The starting design is a nanobody that sits against holo-[acyl-carrier-protein] synthase from Atribacterota, using all three CDR loops and part of its framework.

Target: MKQGILVGVDIVEIERVEKAVERFGDRFLNRLFLEEELSFYRSPGRRREGIAALFCGKEAVKKLFLSKNFLLPWRQVKIEHTSGGKPEVKLSPLVPAFFEEIDISISHSHQFAIAVAIGVEKEGVNNGTG

Starting nanobody: EVQLQASGGGFVQPGGSLRLSCAASGSTSGVVYIGWFRQAPGKEREFVSAIRIRGKPESYYADSVKGRFTISRDNSKNTVYLQMNSLRAEDTATYYCAPDRSSSSFEDLDYWGQGTQVTVSS

Predicted starting complex, target first:
Amino acid sequence: MKQGILVGVDIVEIERVEKAVERFGDRFLNRLFLEEELSFYRSPGRRREGIAALFCGKEAVKKLFLSKNFLLPWRQVKIEHTSGGKPEVKLSPLVPAFFEEIDISISHSHQFAIAVAIGVEKEGVNNGTG
Amino acid sequence: EVQLQASGGGFVQPGGSLRLSCAASGSTSGVVYIGWFRQAPGKEREFVSAIRIRGKPESYYADSVKGRFTISRDNSKNTVYLQMNSLRAEDTATYYCAPDRSSSSFEDLDYWGQGTQVTVSS
């Protein structure tokens, strides 16, 4: 029986994201990310890993929404960070409110970024025998 | 700018099959998924299927079409296909394909183009 909890996960090679940024520049970044997200990574020392982690985090959330039959556009989800550095998911008001709560965790090595997004469904609509 | 063109619709009897094509032209930079959507008269547009076009392919289906529809991609032709089998009257709709790349948090990209009509009738 489903518990009304859904999961999205993604893993990405940091080098592949870095190459896309090098090839397409600001056009690539602006098509995927909001200015607020990009400004967090203005320091050159952590930009490549930071952008890959951001890409991965948004992919995990997008996969979570695909499980609800919704193709979430890149710029309708924003990954913010608390003062302690914990990532948080913010959604555009245009996104249907499928989840009462979404949480995310993002990690990386020097080669890969991984992200897990968990969504708690409203009202437990998908509690199995639906 | 990416432009997606849906084609391949037509008239078909219940139980029949059709294959839709979604051809991409222009830049696909920033497009990770292409999805199929449909809208019948008087109904809201609904998700049908999506496929990841970058990296490892992953496919997603609405419950109403699982087992009957198959989405696939041919990256060498920048084209995504939707094979629709065992068609039913309720599959009658205009079918649209759209990328996951939107302009922003505003709706200036709600131009999914002119879909392709699928009519399932005896």

Numbering runs sequentially along each chain, without an antibody scheme. All structures and binding changes are computed predictions, and none has been checked by experiment.

In CDR1, V32 rests on target F55 and W74, and Y33 on target K62, L66 and L71. Framework residues F37, F47 and Y60 cover target L66, N69 and L71. CDR2 supplies salt bridges, from R52 to target D10 and E59 and from E58 to target K63. In CDR3, D100 pairs with target K62 and hydrogen-bonds to target W74. This design is the first lead, and each mutant is built on and compared with the current lead.

## Mutant 1: R101H/S105H

The CDR3 swaps R101H/S105H are predicted to be damaging. Histidine keeps R101's contact with target R31 and removes a close pairing of positive charges, while position 105 has no stable partner in either form. The contacts do not explain the loss.

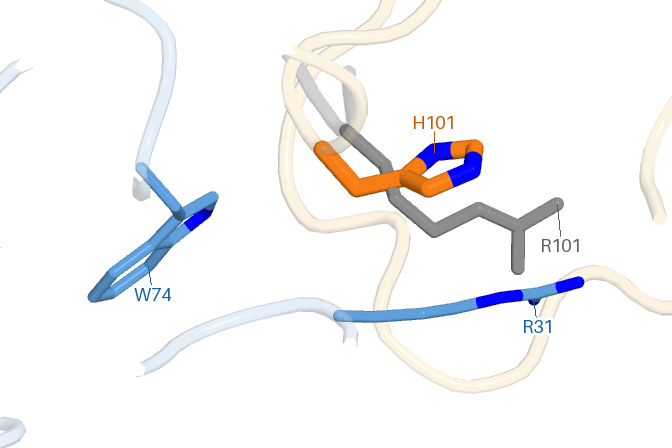
R101H beside target R31 and W74, with the old side chain gray, the new one orange and target residues blue. Dashes in these pictures mark polar contacts in a single prediction; some don't hold up in repeat predictions, and the text doesn't count them.

## Mutant 2: S103E/S104Q

With S103E/S104Q, predicted binding is weaker. Binder S104 grazed target R75 and Q76, but neither new CDR3 side chain finds a lasting partner. The longer polar groups appear to offer nothing in return.

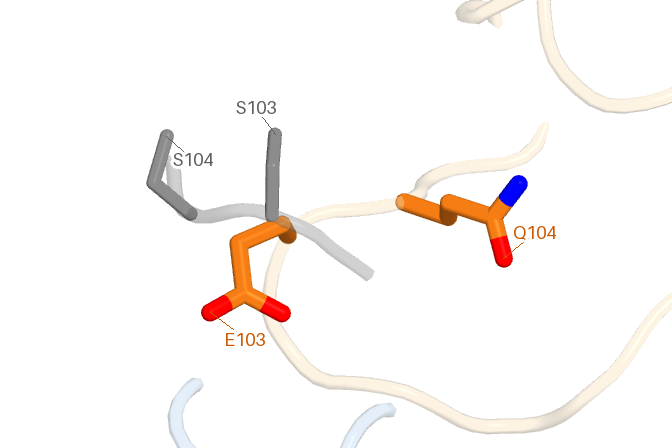
S103E and S104Q, with the old binder overlaid on the new pose and no target residue near enough to draw.

## Mutant 3: S102T/S104K

Predicted affinity falls sharply with S102T/S104K. Binder position 102 loses its light contacts with target R31, P73 and R75, although K104 gains a backbone hydrogen bond to R75. A branched threonine may constrain the loop, or lysine may be unwelcome near the target's arginines.

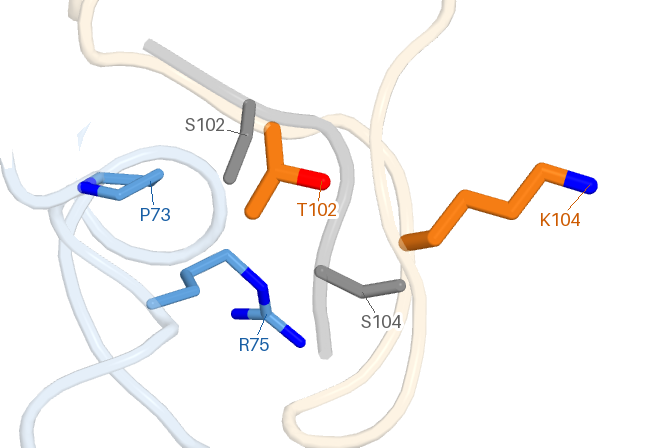
S102T and S104K with target P73 and R75.

## Mutant 4: E58G/R101L

E58G/R101L is a much poorer predicted binder, and the model cannot place it reliably. Glycine removes the CDR2 carboxylate that paired with target K63, while leucine replaces the arginine beside target R31. The missing salt bridge is a plausible cause, but the swaps cannot be separated.

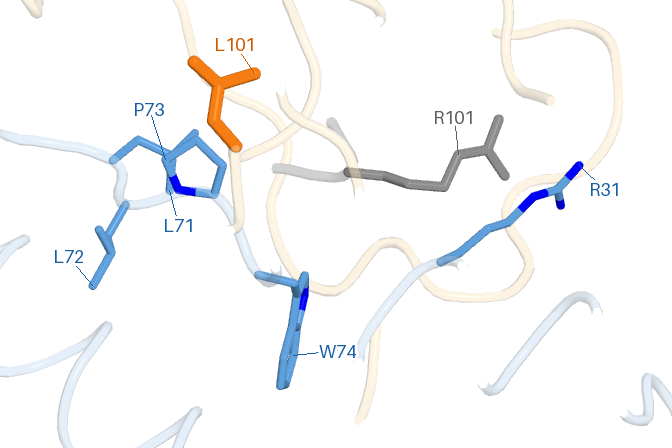
R101L overlaid on the earlier pose, near target R31, L71, P73 and W74.

## Mutant 5: P99Q/D100I

Predicted binding weakens with P99Q/D100I, and the nanobody adopts a different pose. Binder Q99 skims target L94, whereas proline skimmed L71. I100 lies against target P73, Q76 and L94, without the aspartate's bonds to K62 and W74. These new contacts seem a poor substitute, and losing proline may also loosen CDR3.

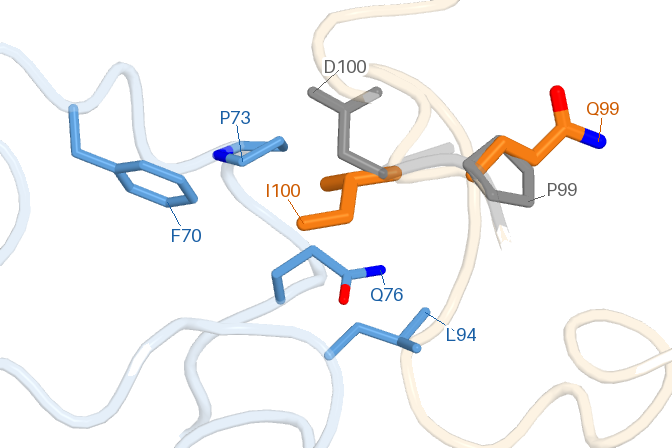
D100I and P99Q with target F70, P73, Q76 and L94, the old binder overlaid on the new pose.

## Mutant 6: G30N/Y33N

In CDR1, G30N/Y33N is predicted to be severely damaging, and no dependable pose emerges. Binder G30 lay near target F28, L32 and W74, while Y33 covered target K62, L66 and L71. Small, polar asparagine probably suits neither largely hydrophobic setting.

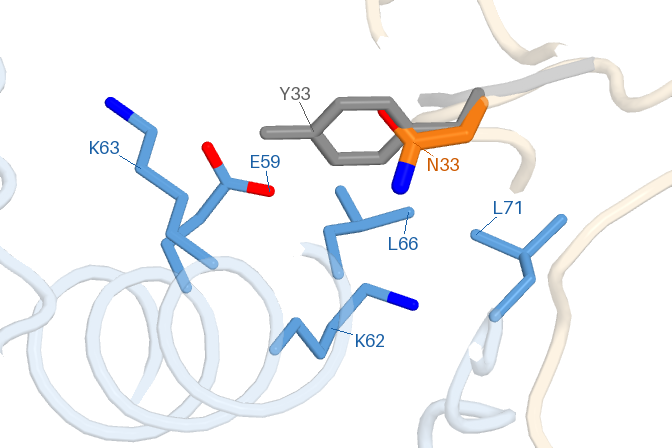
Y33N overlaid on the earlier pose, among target E59, K62, K63, L66 and L71.

## Mutant 7: D100E/R101Y

D100E/R101Y makes predicted binding far weaker and leaves the pose uncertain. Glutamate keeps the charge of binder D100, but its extra length may spoil the fit to target K62 and W74. The bulky tyrosine beside target R31 could also be responsible.

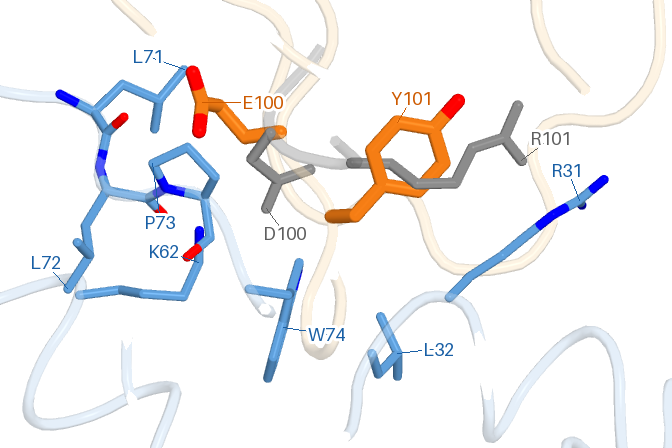
D100E and R101Y overlaid on the earlier pose, near target R31, K62, L71 and W74.

## Mutant 8: R54L/S104Y

Predicted affinity rises with R54L/S104Y, which becomes the current lead. In CDR2, R54 had no stable partner, whereas leucine meets target A20 and F28. Binder Y104 only brushes target Q76, so covering the hydrophobic helical patch is the likelier, though unproven, explanation.

The pose also shifts. Binder Y33, F47 and A62 gain contacts with target E59, L71 and N69, respectively. Binder S27 loses its hydrogen bond to target R31, and D100 its backbone bond to target W74.

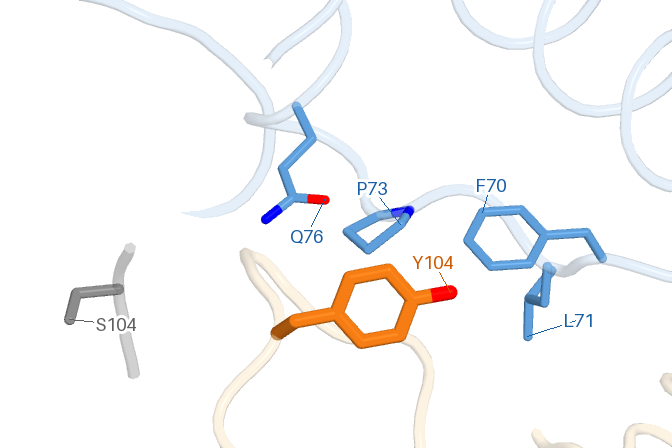
S104Y with target F70, L71, P73 and Q76, the old binder overlaid on the new pose.

## Mutant 9: G55I/S102G

G55I/S102G is predicted to be advantageous, and both swaps are carried forward. Where glycine only grazed target R16, I55 in CDR2 nestles against R16, V17 and F55 and makes a backbone hydrogen bond to R16. Binder G102 gives up serine's packing against target R31 and R75 but keeps the backbone bond to R75.

Binder Y33, R52 and L54 also gain packing with target W74, E59 and F24, respectively. A broader hydrophobic footprint may account for the improvement.

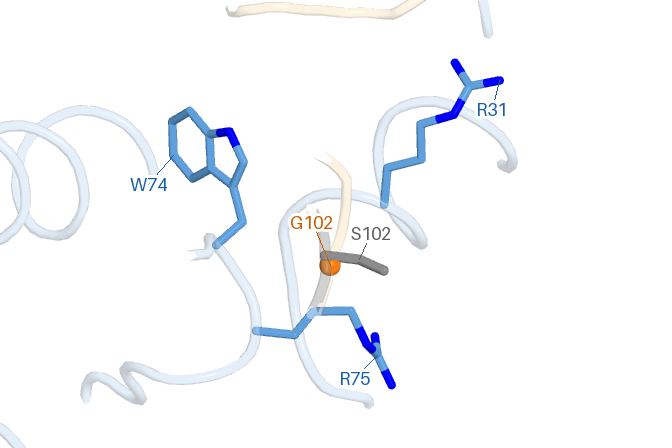
S102G with target R31, W74 and R75.

## Mutant 10: S29R/R52L

S29R/R52L is predicted to be tolerated, without displacing the current lead. Binder R29 still touches target F24, but loses the backbone bond to R31 and approaches the like-charged R27. L52 forfeits the salt bridges to target D10 and E59. New contacts may compensate: binder K56 pairs with D10, and binder V32 and I55 reach target F28.

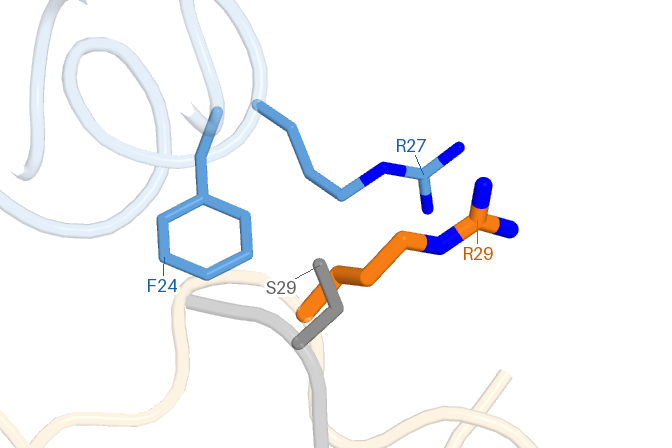
S29R with target F24 and R27.

## Mutant 11: I55G/R101S

I55G/R101S is a poorer predicted binder. S101 settles against target R31, but G55 loses the contacts with target R16, V17 and F55. The extra packing of binder Y33, R52 and L54 disappears too, outweighing, it seems, a restored D100 backbone bond and a contact from binder A50 to target L71. This supports a role for isoleucine without isolating it.

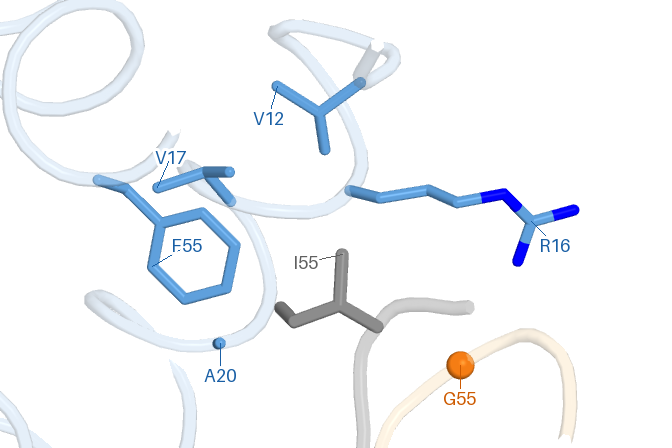
I55G with target V12, R16, V17, A20 and F55.

## Mutant 12: R52K/D100R

Predicted affinity falls steeply with R52K/D100R, and no trustworthy pose is found. Lysine preserves the charge at binder position 52, whereas arginine reverses the charge facing target K62. Repulsion and added bulk at position 100 are the likelier causes.

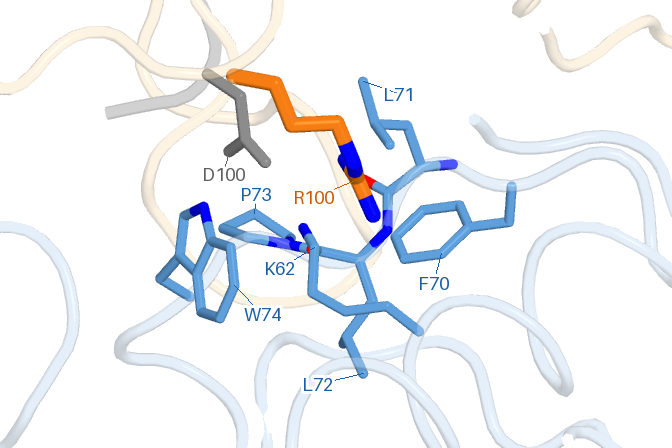
D100R overlaid on the earlier pose, near target K62, L71, P73 and W74.

## Mutant 13: R52H/Y104F

Predicted binding is essentially unchanged by R52H/Y104F, so the current lead stays. Binder H52 trades the salt bridges for a hydrogen bond to target E59, and binder K56 again takes up target D10. The ring at 104 leaves target P73 for L34, Q76, K78, L91 and S92. Binder V32 and I55 gain target F28, while I55 loses its bond to R16. A wider spread of contacts need not bring a net gain.

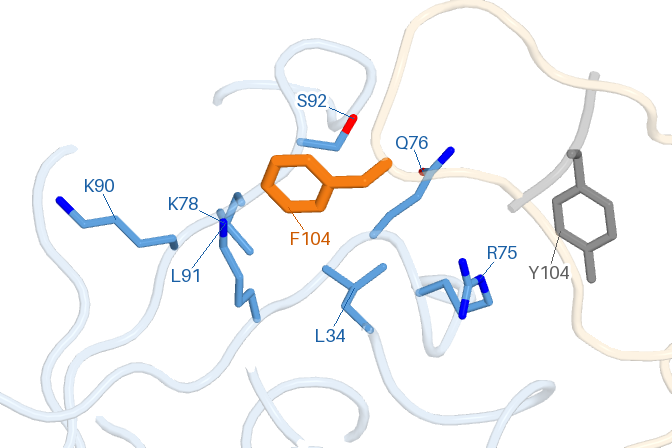
Y104F with target L34, Q76, K78, L91 and S92, the old binder overlaid on the new pose.

## Mutant 14: L54G/Y104W

L54G/Y104W is predicted to be highly damaging, with no well-defined placement on the target. Glycine removes the side chain that covered target F24 and F28, which is probably costly. Tryptophan may also be too large where binder Y104 met target P73.

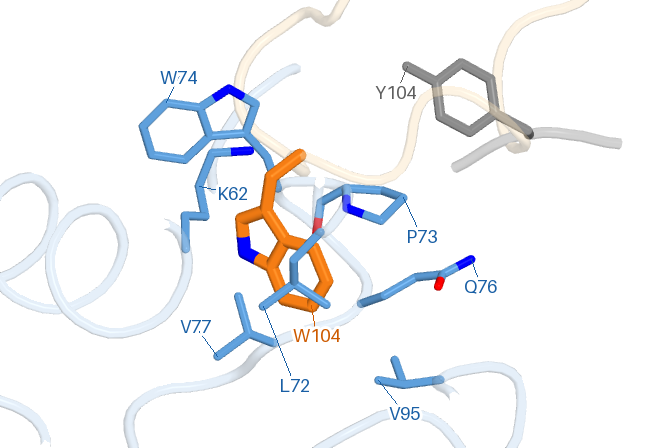
Y104W overlaid on the earlier pose, near target P73, W74, Q76 and V95.

## Mutant 15: R101D/F106Y

R101D/F106Y is a better predicted binder and becomes the current lead. D101 makes only glancing contact with target R31, but a negative charge should suit that neighbor better than a positive one. The CDR3 ring at 106 moves from target L94 to P73, and framework D63 gains a hydrogen bond to target N69. Either swap could contribute.

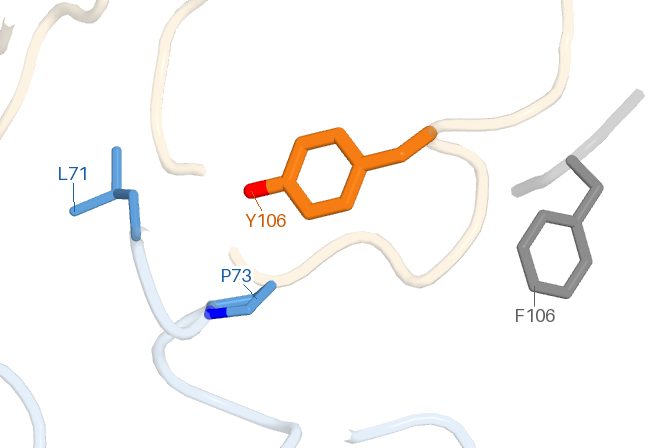
F106Y with target L71 and P73, the old binder overlaid on the new pose.

## Mutant 16: K56I/S103N

Predicted affinity holds about level with K56I/S103N, and the swaps are not kept. Binder position 56 exchanges a faint contact with target I11 for packing against R16, and N103 skims target R75 and Q76. Binder R52 loses its packing against target E59, so small gains and losses may cancel.

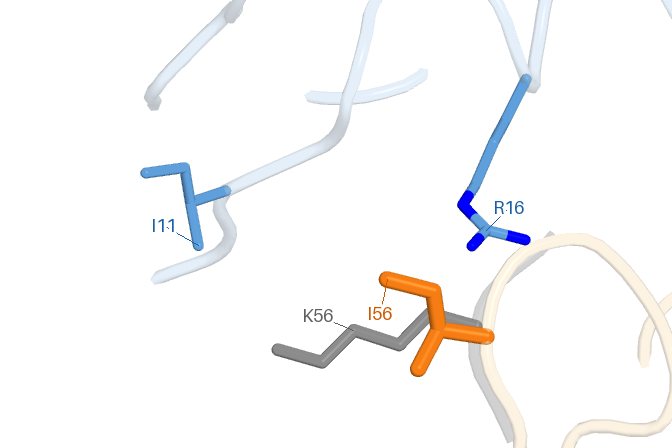
K56I with target I11 and R16.

## Mutant 17: G30L/Y106F

With G30L/Y106F, predicted binding is weaker. Binder L30 presses against target F24, R27, F28 and R31, while the ring at 106 moves from target P73 to L71. Binder S29 and D63 lose hydrogen bonds to target R31 and N69, respectively, and L54 loses target F24. The added leucine may crowd a patch that is already covered.

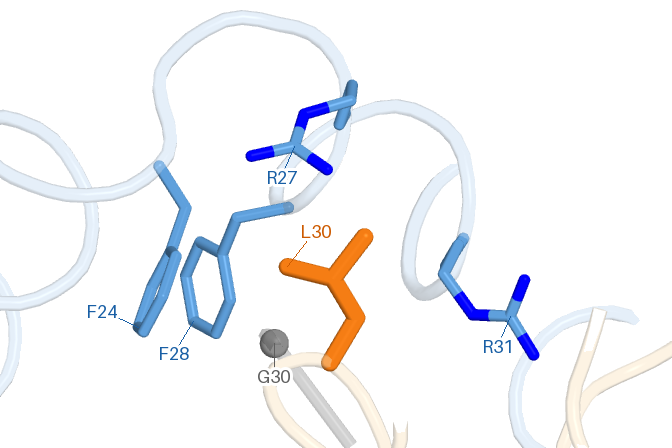
G30L with target F24, R27, F28 and R31.

## What the predictions favor

The best design is mutant 15, carrying R54L/G55I/R101D/S102G/S104Y/F106Y. Its predicted binding is far stronger than that of the starting design, and its interface is modelled with confidence.

Final nanobody: EVQLQASGGGFVQPGGSLRLSCAASGSTSGVVYIGWFRQAPGKEREFVSAIRILIKPESYYADSVKGRFTISRDNSKNTVYLQMNSLRAEDTATYYCAPDDGSYSYEDLDYWGQGTQVTVSS

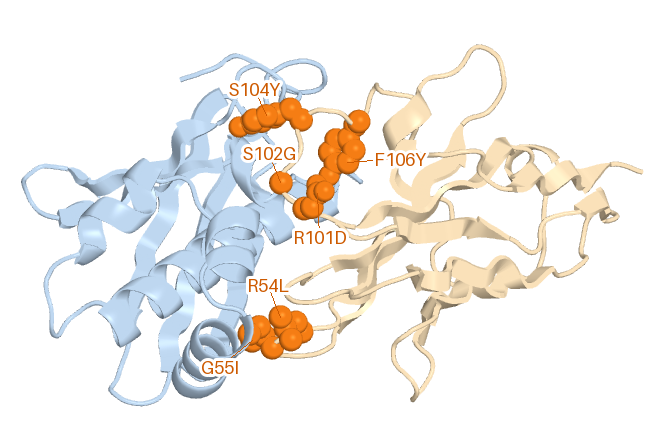
The final complex, with the target pale blue, the binder pale orange and side chains that differ from the start as orange spheres.

Because the swaps came in pairs, preferences at single positions are inferences. The predictions favor aliphatic side chains in CDR2, with L54 over target F24 and F28, and I55 against target R16, V17 and F55. These extend a core in which binder V32 and Y33 meet target W74, while the framework aromatics F37, F47 and Y60 cover target L66 and L71.

The target's basic residues appear to want acidic partners: binder D100 for K62, E58 for K63, and possibly D101 near R31. Binder R52 pairs with target D10 and E59 but seems replaceable when binder K56 can reach D10. In CDR3, the favored combination is glycine at 102, tyrosine or phenylalanine at 104, and tyrosine at 106.

The predictions argue against replacing binder D100 or Y33, stripping positions 54, 55 or 58 to glycine, and enlarging G30. They favor a binder that covers the target's hydrophobic helical patch without crowding it and keeps its salt bridges to target K62 and K63.